Substitutions in a minibinder against a PilZ domain-containing protein from Reinekea

Target sequence: MTATRAPRFGQLEIPLTLIADDNSQILCSCRNISSTGAFLSVVDSEPALYVGMSLQTKMLKKGQLTNVRLIVERIQTDGFGVRFV

Starting binder: NSILLKEVQQMVEDLQIEFFTKIMEIIESGEDNLDPIIEMFEKLAKEGDKRIKELEKEGDPSAVRRIKRKFNRFKKRLRQLKEIAAQ

Folding the sequences together gives this model.
């Protein structure tokens, strides 16, 4: 059992822009976020997702814009689960 | 004015990046006190309101509507964070 220490954020939806390898953008809403992963819903598009797909998003580390890599681990009708790499 | 439009678009993207960043930092650190990040985002949201009002005076209406939609979604998530902090 993994303790993510994030249950108080379970109802918080975080807007997130993903960048695919072809530089296309996928607008998502992130839920169930943890230190190791999240569940994402796509907003306003129908991207061709597949398990094992590599995606990126941006965050700030020490004030610098850094790419964070995500791997799609499962796909469901209402969204998809990712692992942060 | 396409320059102002791009600046406001970048501002909204930066807000989303910062929001994700700060939430991840709290999750990883276990920090309980959300007041500093809420205060920061409230100030940025007020600046965002002013910038969008400037854009409305001269921007393409459909582009302005799209930016406002993204910005309002962000403000909704900030309200959710404030509700979490009040518990």

All structures and outcomes here are computed predictions, untested by experiment.

Trial 1. What impact do p.Asp32Pro, in a loop, and p.Lys70Arg, in helix 3, have on the starting binder?

Result: Predicted binding strength increases. Pro32 keeps the backbone hydrogen bond to the target's Arg8, and Arg70 newly grazes its Thr17. Proline may stiffen the loop, but neither substitution is tested alone. This design becomes the parent for what follows.

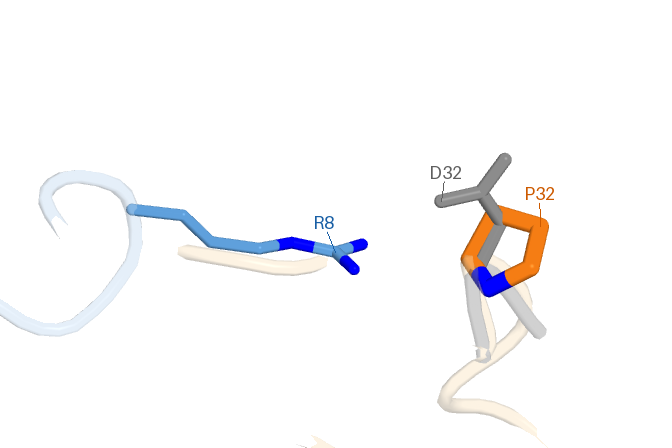
p.Asp32Pro near target Arg8, with the old side chain gray, the new one orange and target residues blue. Only one of the repeated predictions is pictured each time, with dashes for its possible hydrogen bonds; some don't hold up in repeat predictions, and the text doesn't count them.

Trial 2. Following p.Arg77Ala in helix 3, how does the binder compare with the parent?

Result: It is predicted to bind better. Arginine formed a salt bridge with the target's Glu13, whereas alanine only brushes that stretch. Binder Gln16 and Arg70 gain hydrogen bonds to target Thr17, though Pro32 loses its bond. Removing bulk may let the helices settle closer. Ala77 is carried forward.

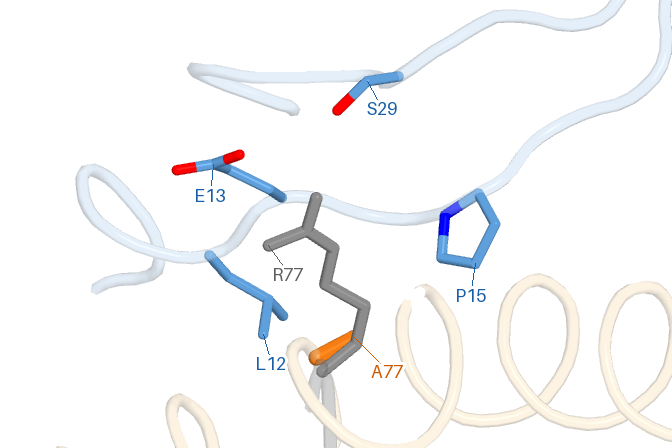
p.Arg77Ala beside target Leu12, Glu13 and Pro15.

Trial 3. With p.Gly30Phe in the loop, does the binder become less sticky?

Result: Yes, it is modelled as less sticky. Phenylalanine adds contact with the target's Ala6 where glycine had nothing steady, but the loop may need glycine's backbone freedom. The parent stays.

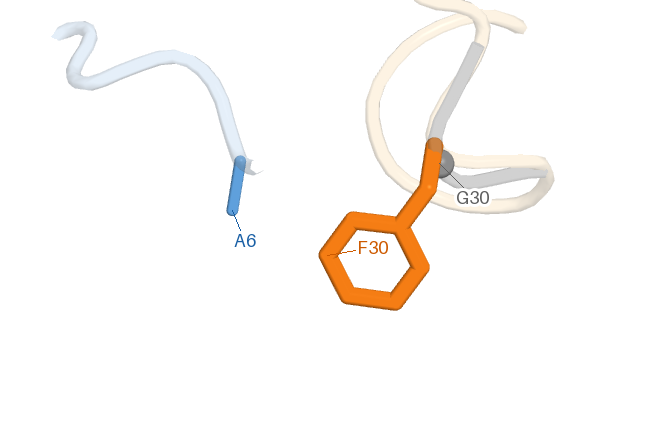
p.Gly30Phe beside target Ala6.

Trial 4. Is binding lower or higher after p.Gln16His in helix 1 and p.Ile84Glu in helix 3?

Result: Neither; predicted binding is essentially the same. His16 still lies against the target's Pro15 but loses the hydrogen bond to Thr17. Glu84 gives up close packing on target Phe9. Both contacts seem dispensable here, and the parent is unchanged.

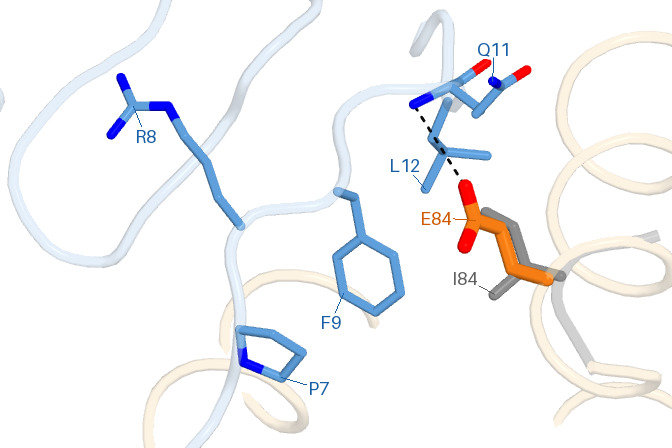
p.Ile84Glu near target Phe9 and Gln11.

Trial 5. How do p.Thr21Tyr in helix 1 and p.Phe74Tyr in helix 3 affect binding strength?

Result: Predicted strength falls sharply. Tyr21 still meets the target's Met59 and Leu60 but loses threonine's hydrogen bond to the Leu60 backbone, a plausible cause. Position 74 skims target Pro15 either way. Both are discarded.

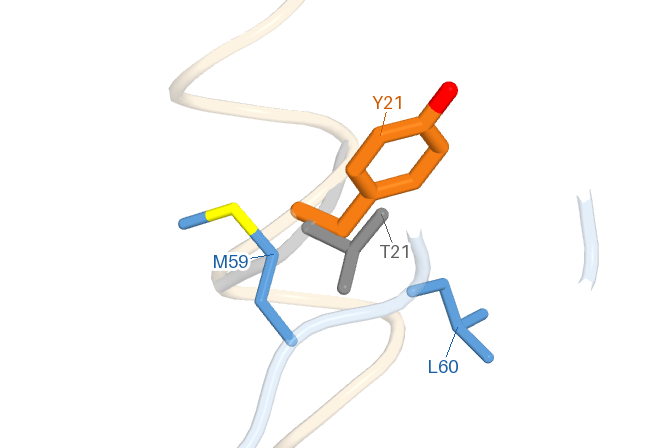
p.Thr21Tyr against target Met59 and Leu60.

Trial 6. How does a binder with p.Phe20Met in helix 1 and p.Pro32Glu in the loop compare with the parent?

Result: It is expected to bind comparably. Flexible, nonpolar Met20 keeps the target's Ile14, Leu16 and Met59, trading Ile33, Thr57 and Phe84 for Cys30. Glu32 restores the backbone hydrogen bond to target Arg8. Gains may offset losses, and the parent stands.

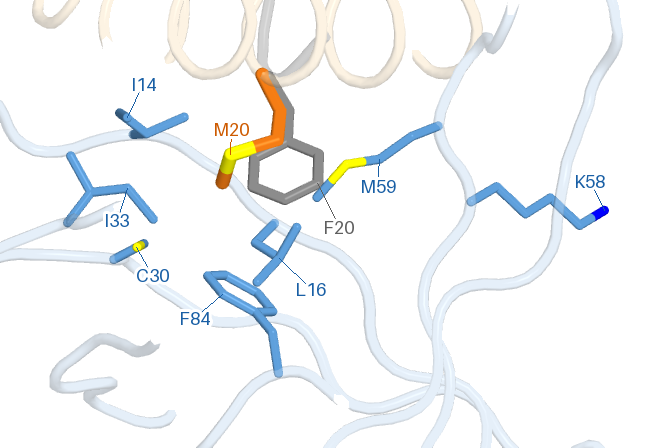
p.Phe20Met among target Ile14, Leu16, Cys30 and Met59.

Trial 7. Do p.Gln16Glu in helix 1 and p.Ala77Val in helix 3 make the binder less sticky?

Result: No, it is predicted to become stickier. Glu16 retains glutamine's contacts with the target's Pro15 and Thr17. Valine nestles against target Leu12 through Pro15, which alanine hardly reached. That fuller packing may help, although the credit cannot be divided. Both enter the parent.

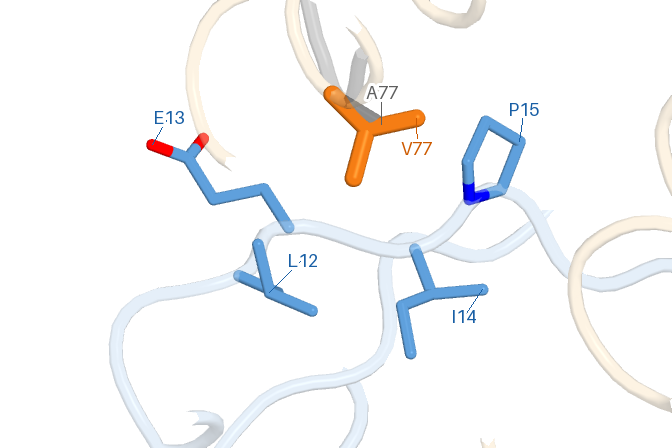
p.Ala77Val against target Leu12, Glu13, Ile14 and Pro15.

Trial 8. Does binding fall or rise with p.Ile27Leu in helix 1 and p.Glu31Met in the loop?

Result: Neither, according to the prediction. Leucine, similar in size and just as nonpolar, covers the same target residues: Phe9, Ile33, Ser34 and Ser35. Met31 loses only a faint touch on target Arg5. Neither is kept.

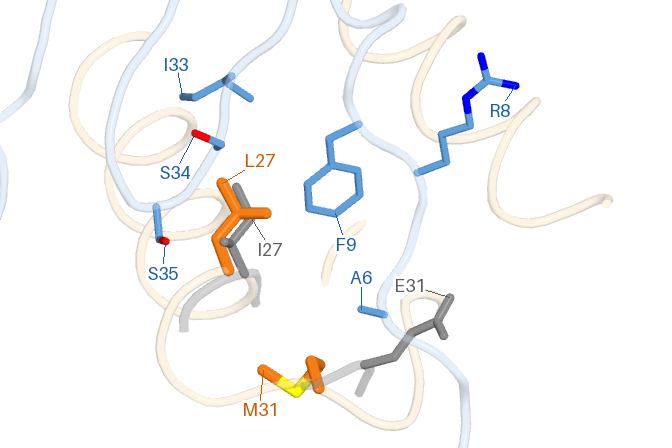
p.Ile27Leu and p.Glu31Met near target Phe9, Ile33, Ser34 and Ser35.

Trial 9. What is the effect of p.Glu16Asp in helix 1 and p.Arg73Glu in helix 3?

Result: Computed binding strength drops steeply. The shorter Asp16 loses the hydrogen bond to the target's Thr17. Glu73 loses arginine's packing on target Val43 and its salt bridge with Asp44. Since trial 4 tolerated losing the Thr17 bond, the charge reversal is the likelier cause. The parent remains.

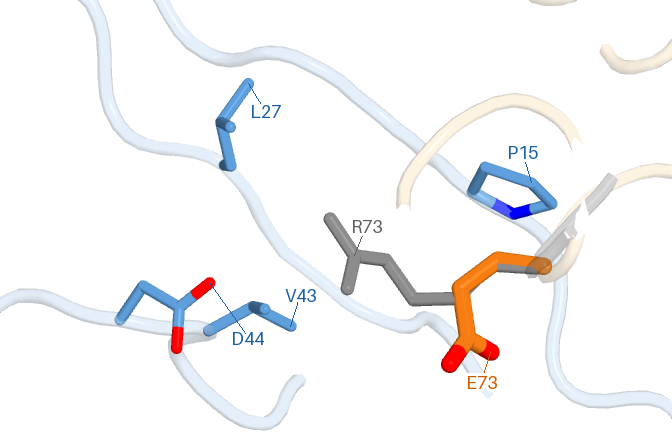
p.Arg73Glu near target Val43 and Asp44.

Trial 10. After p.Ile52Met in helix 2 and p.Val77Ala in helix 3, how does the binder measure up to the parent?

Result: Predicted binding is comparable. Position 52 has no lasting target contact in either form. Alanine loosens the packing on the target's Leu12 through Pro15 at no evident cost, which cautions against crediting valine alone for trial 7. The parent keeps Ile52 and Val77.

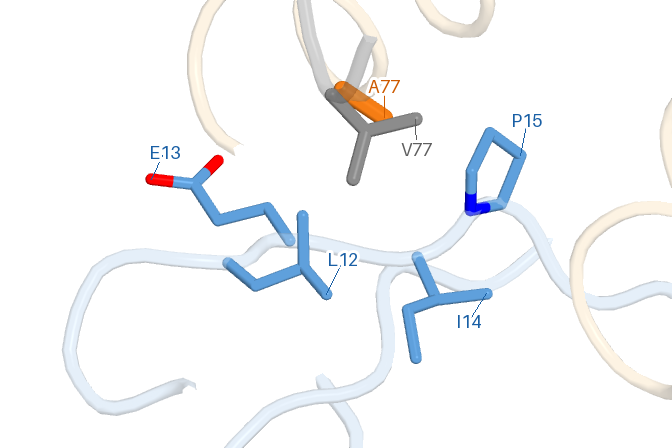
p.Val77Ala beside target Leu12, Glu13, Ile14 and Pro15.

Trial 11. Is the binder less sticky with p.Glu31Asp in the loop?

Result: No, it is modelled as equally sticky. Aspartate keeps the charge and gives up a marginal contact with the target's Arg5. As in trial 8, binder Arg69 loses its salt bridge to target Asp44 without apparent penalty. Glu31 stays.

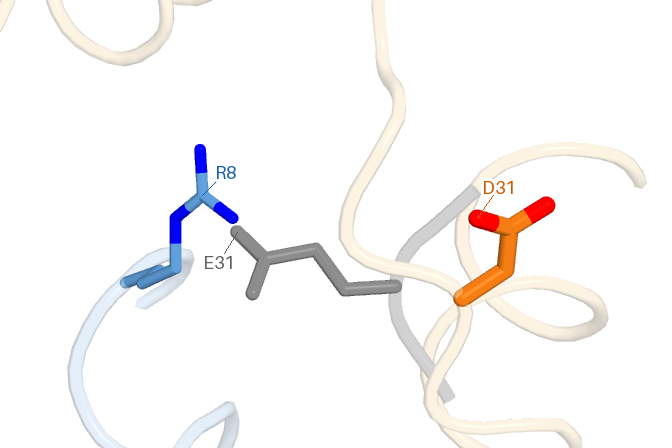
p.Glu31Asp near target Arg8.

Trial 12. Is binding lower or higher after p.Phe20Tyr in helix 1?

Result: Lower, in the prediction. Tyrosine keeps most of phenylalanine's contacts but loses the target's Phe84, while binder Met24 loses both that residue and target Met59. The added hydroxyl probably suits this greasy pocket poorly. Phe20 is retained.

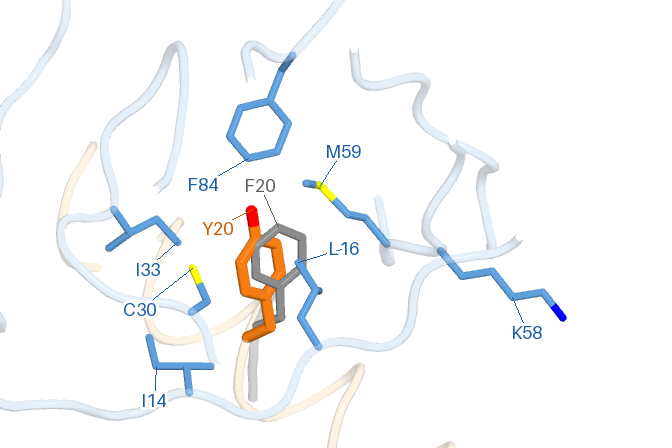
p.Phe20Tyr among target Ile14, Leu16, Ile33, Met59 and Phe84.

Trial 13. What do p.Leu81Thr and p.Ile84Phe, both in helix 3, do to binding strength?

Result: It is predicted to decrease greatly. The smaller, polar Thr81 scarcely reaches the target's Leu12, which leucine covered. Phe84 keeps target Arg8 but loses Phe9 and Leu12. Together they appear to uncover a hydrophobic patch, and neither is adopted.

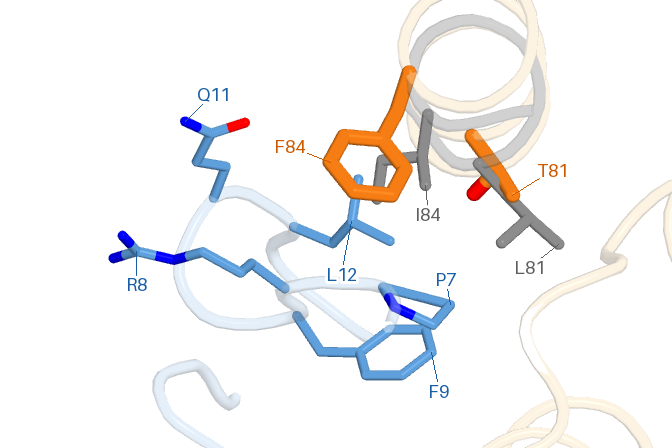
p.Ile84Phe and p.Leu81Thr near target Arg8, Phe9 and Leu12.

Trial 14. With p.Val77His and p.Ile84Tyr in helix 3, how does the binder fare against the parent?

Result: It is expected to bind far worse. His77 gains a hydrogen bond to the backbone of the target's Glu13, but both new residues lose target Leu12, as do binder Ile23 and Gln80. The rings may be too bulky for this surface. The parent is kept.

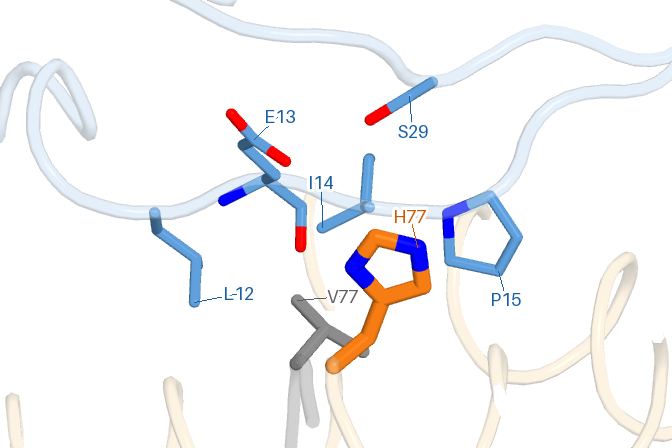
p.Val77His beside target Leu12, Glu13, Ile14 and Pro15.

Trial 15. Does the binder lose stickiness with p.Glu18Lys and p.Ile27Val in helix 1?

Result: No, predicted stickiness is about equal. Position 18 only skirts the target's Leu60, so its charge probably matters little. The shorter Val27 holds target Ser34 and Ser35 while releasing Phe9 and Ile33, suggesting some latitude in size. Neither goes forward.

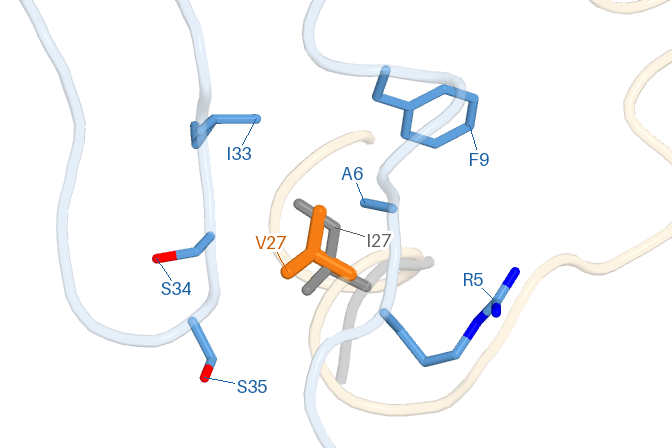
p.Ile27Val near target Phe9, Ile33, Ser34 and Ser35.

Trial 16. Does binding go down or up after p.Ile84Arg and p.Ala85Ser in helix 3?

Result: Predicted binding goes down. Arg84 keeps the target's Leu12 but swaps Arg8 and Phe9 for Gln11, while position 85 stays out of steady contact. Since glutamate was tolerated at 84 in an earlier parent, arginine's length or its positive charge near target Arg8 may be responsible. Both are dropped.

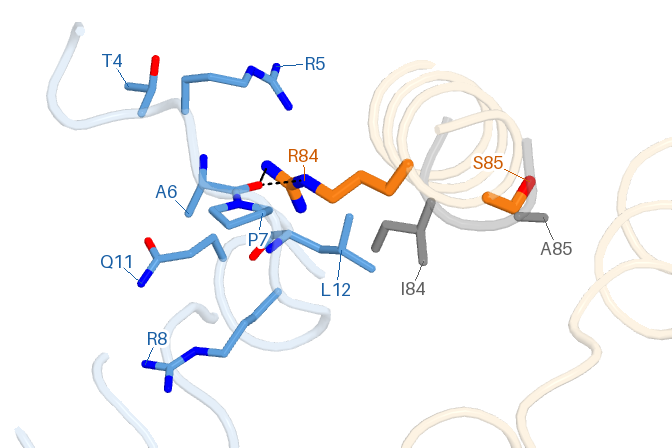
p.Ile84Arg and p.Ala85Ser near target Arg8, Gln11 and Leu12.

Trial 17. What impact does p.Phe19Trp in helix 1 have?

Result: Modelled binding strength decreases sharply. Phenylalanine rested on the target's Ile14, which tryptophan hardly touches and binder Phe20 now loses too. Binder Gln80 also loses a hydrogen bond to target Glu13. The larger ring probably disturbs how the helices sit. Phe19 remains.

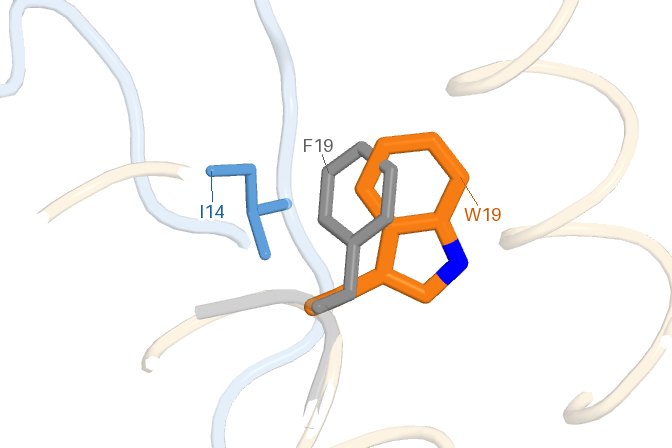
p.Phe19Trp beside target Ile14.

Trial 18. Following p.Glu16Thr and p.Glu25Phe in helix 1, how does the binder compare with the parent?

Result: It is predicted to bind similarly. Thr16 stays on the target's Pro15 and loses the hydrogen bond to Thr17, but the binder's own Glu13 supplies one, perhaps compensating. Phe25 loses only a glancing contact with target Leu60. The parent is unchanged.

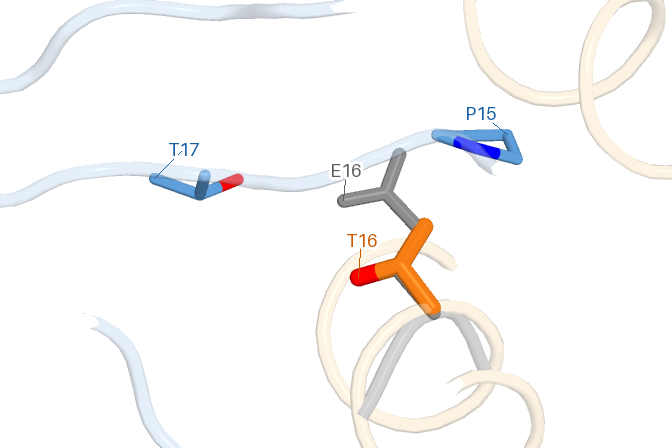
p.Glu16Thr beside target Pro15 and Thr17.

Trial 19. With p.Gly30Tyr and p.Glu31Trp in the loop, does the binder become less sticky?

Result: Yes, much less sticky in the prediction. Tyr30 finds no steady partner, while Trp31 spreads over the target's Arg5 through Pro7 and hydrogen bonds to its Thr4 backbone. Meanwhile binder Arg69, Gln80 and Leu81 lose contacts. As in trial 3, replacing glycine may distort the loop. Neither is retained.

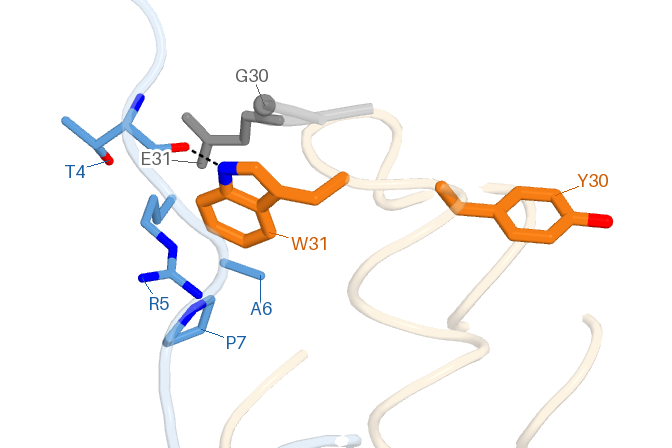
p.Glu31Trp and p.Gly30Tyr near target Thr4, Arg5, Ala6 and Pro7, with the old binder overlaid on the new pose.

The best design overall comes from trial 7 and carries p.Gln16Glu, p.Asp32Pro, p.Lys70Arg and p.Arg77Val. It is predicted to bind far better than the start, with a confidently modelled interface.

Final binder: NSILLKEVQQMVEDLEIEFFTKIMEIIESGEPNLDPIIEMFEKLAKEGDKRIKELEKEGDPSAVRRIKRRFNRFKKVLRQLKEIAAQ

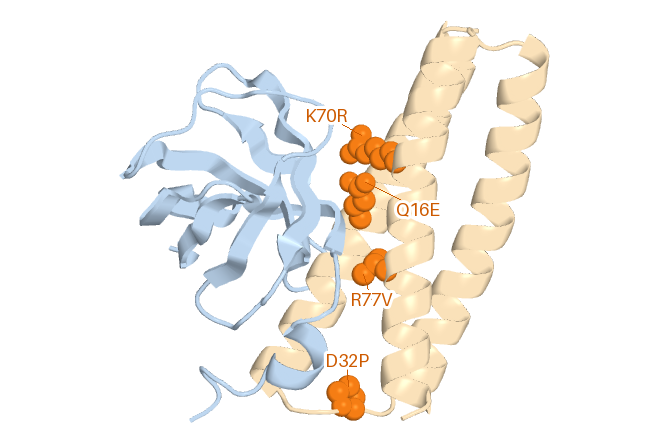
The final complex, with the target pale blue, the binder pale orange and side chains that differ from the start as orange spheres.

What does this target want from a binder? The predictions favor a nonpolar face on helix 1. Binder Phe19, Phe20, Ile23 and Met24 cover the target's Leu12, Ile14, Leu16, Ile33, Met59 and Phe84, flanked by binder Ile17 and an aliphatic residue at 27. Thr21 adds a hydrogen bond to the backbone of target Leu60.

On helix 3, they favor a small nonpolar residue at 77, with Leu81 and Ile84 over target Leu12. Binder Arg73 pairs with target Asp44, Arg70 bonds to target Thr17, and Lys76 and Gln80 engage target Glu13. Binder positions 16, 18, 25 and 31 look more forgiving.

The clearest things to avoid are tryptophan at 19, tyrosine at 20, arginine at 77 and an aromatic in place of Gly30. On evidence from paired substitutions only, the predictions also disfavor tyrosine at 21, a negative charge at 73, histidine at 77, threonine at 81, and aromatics or arginine at 84.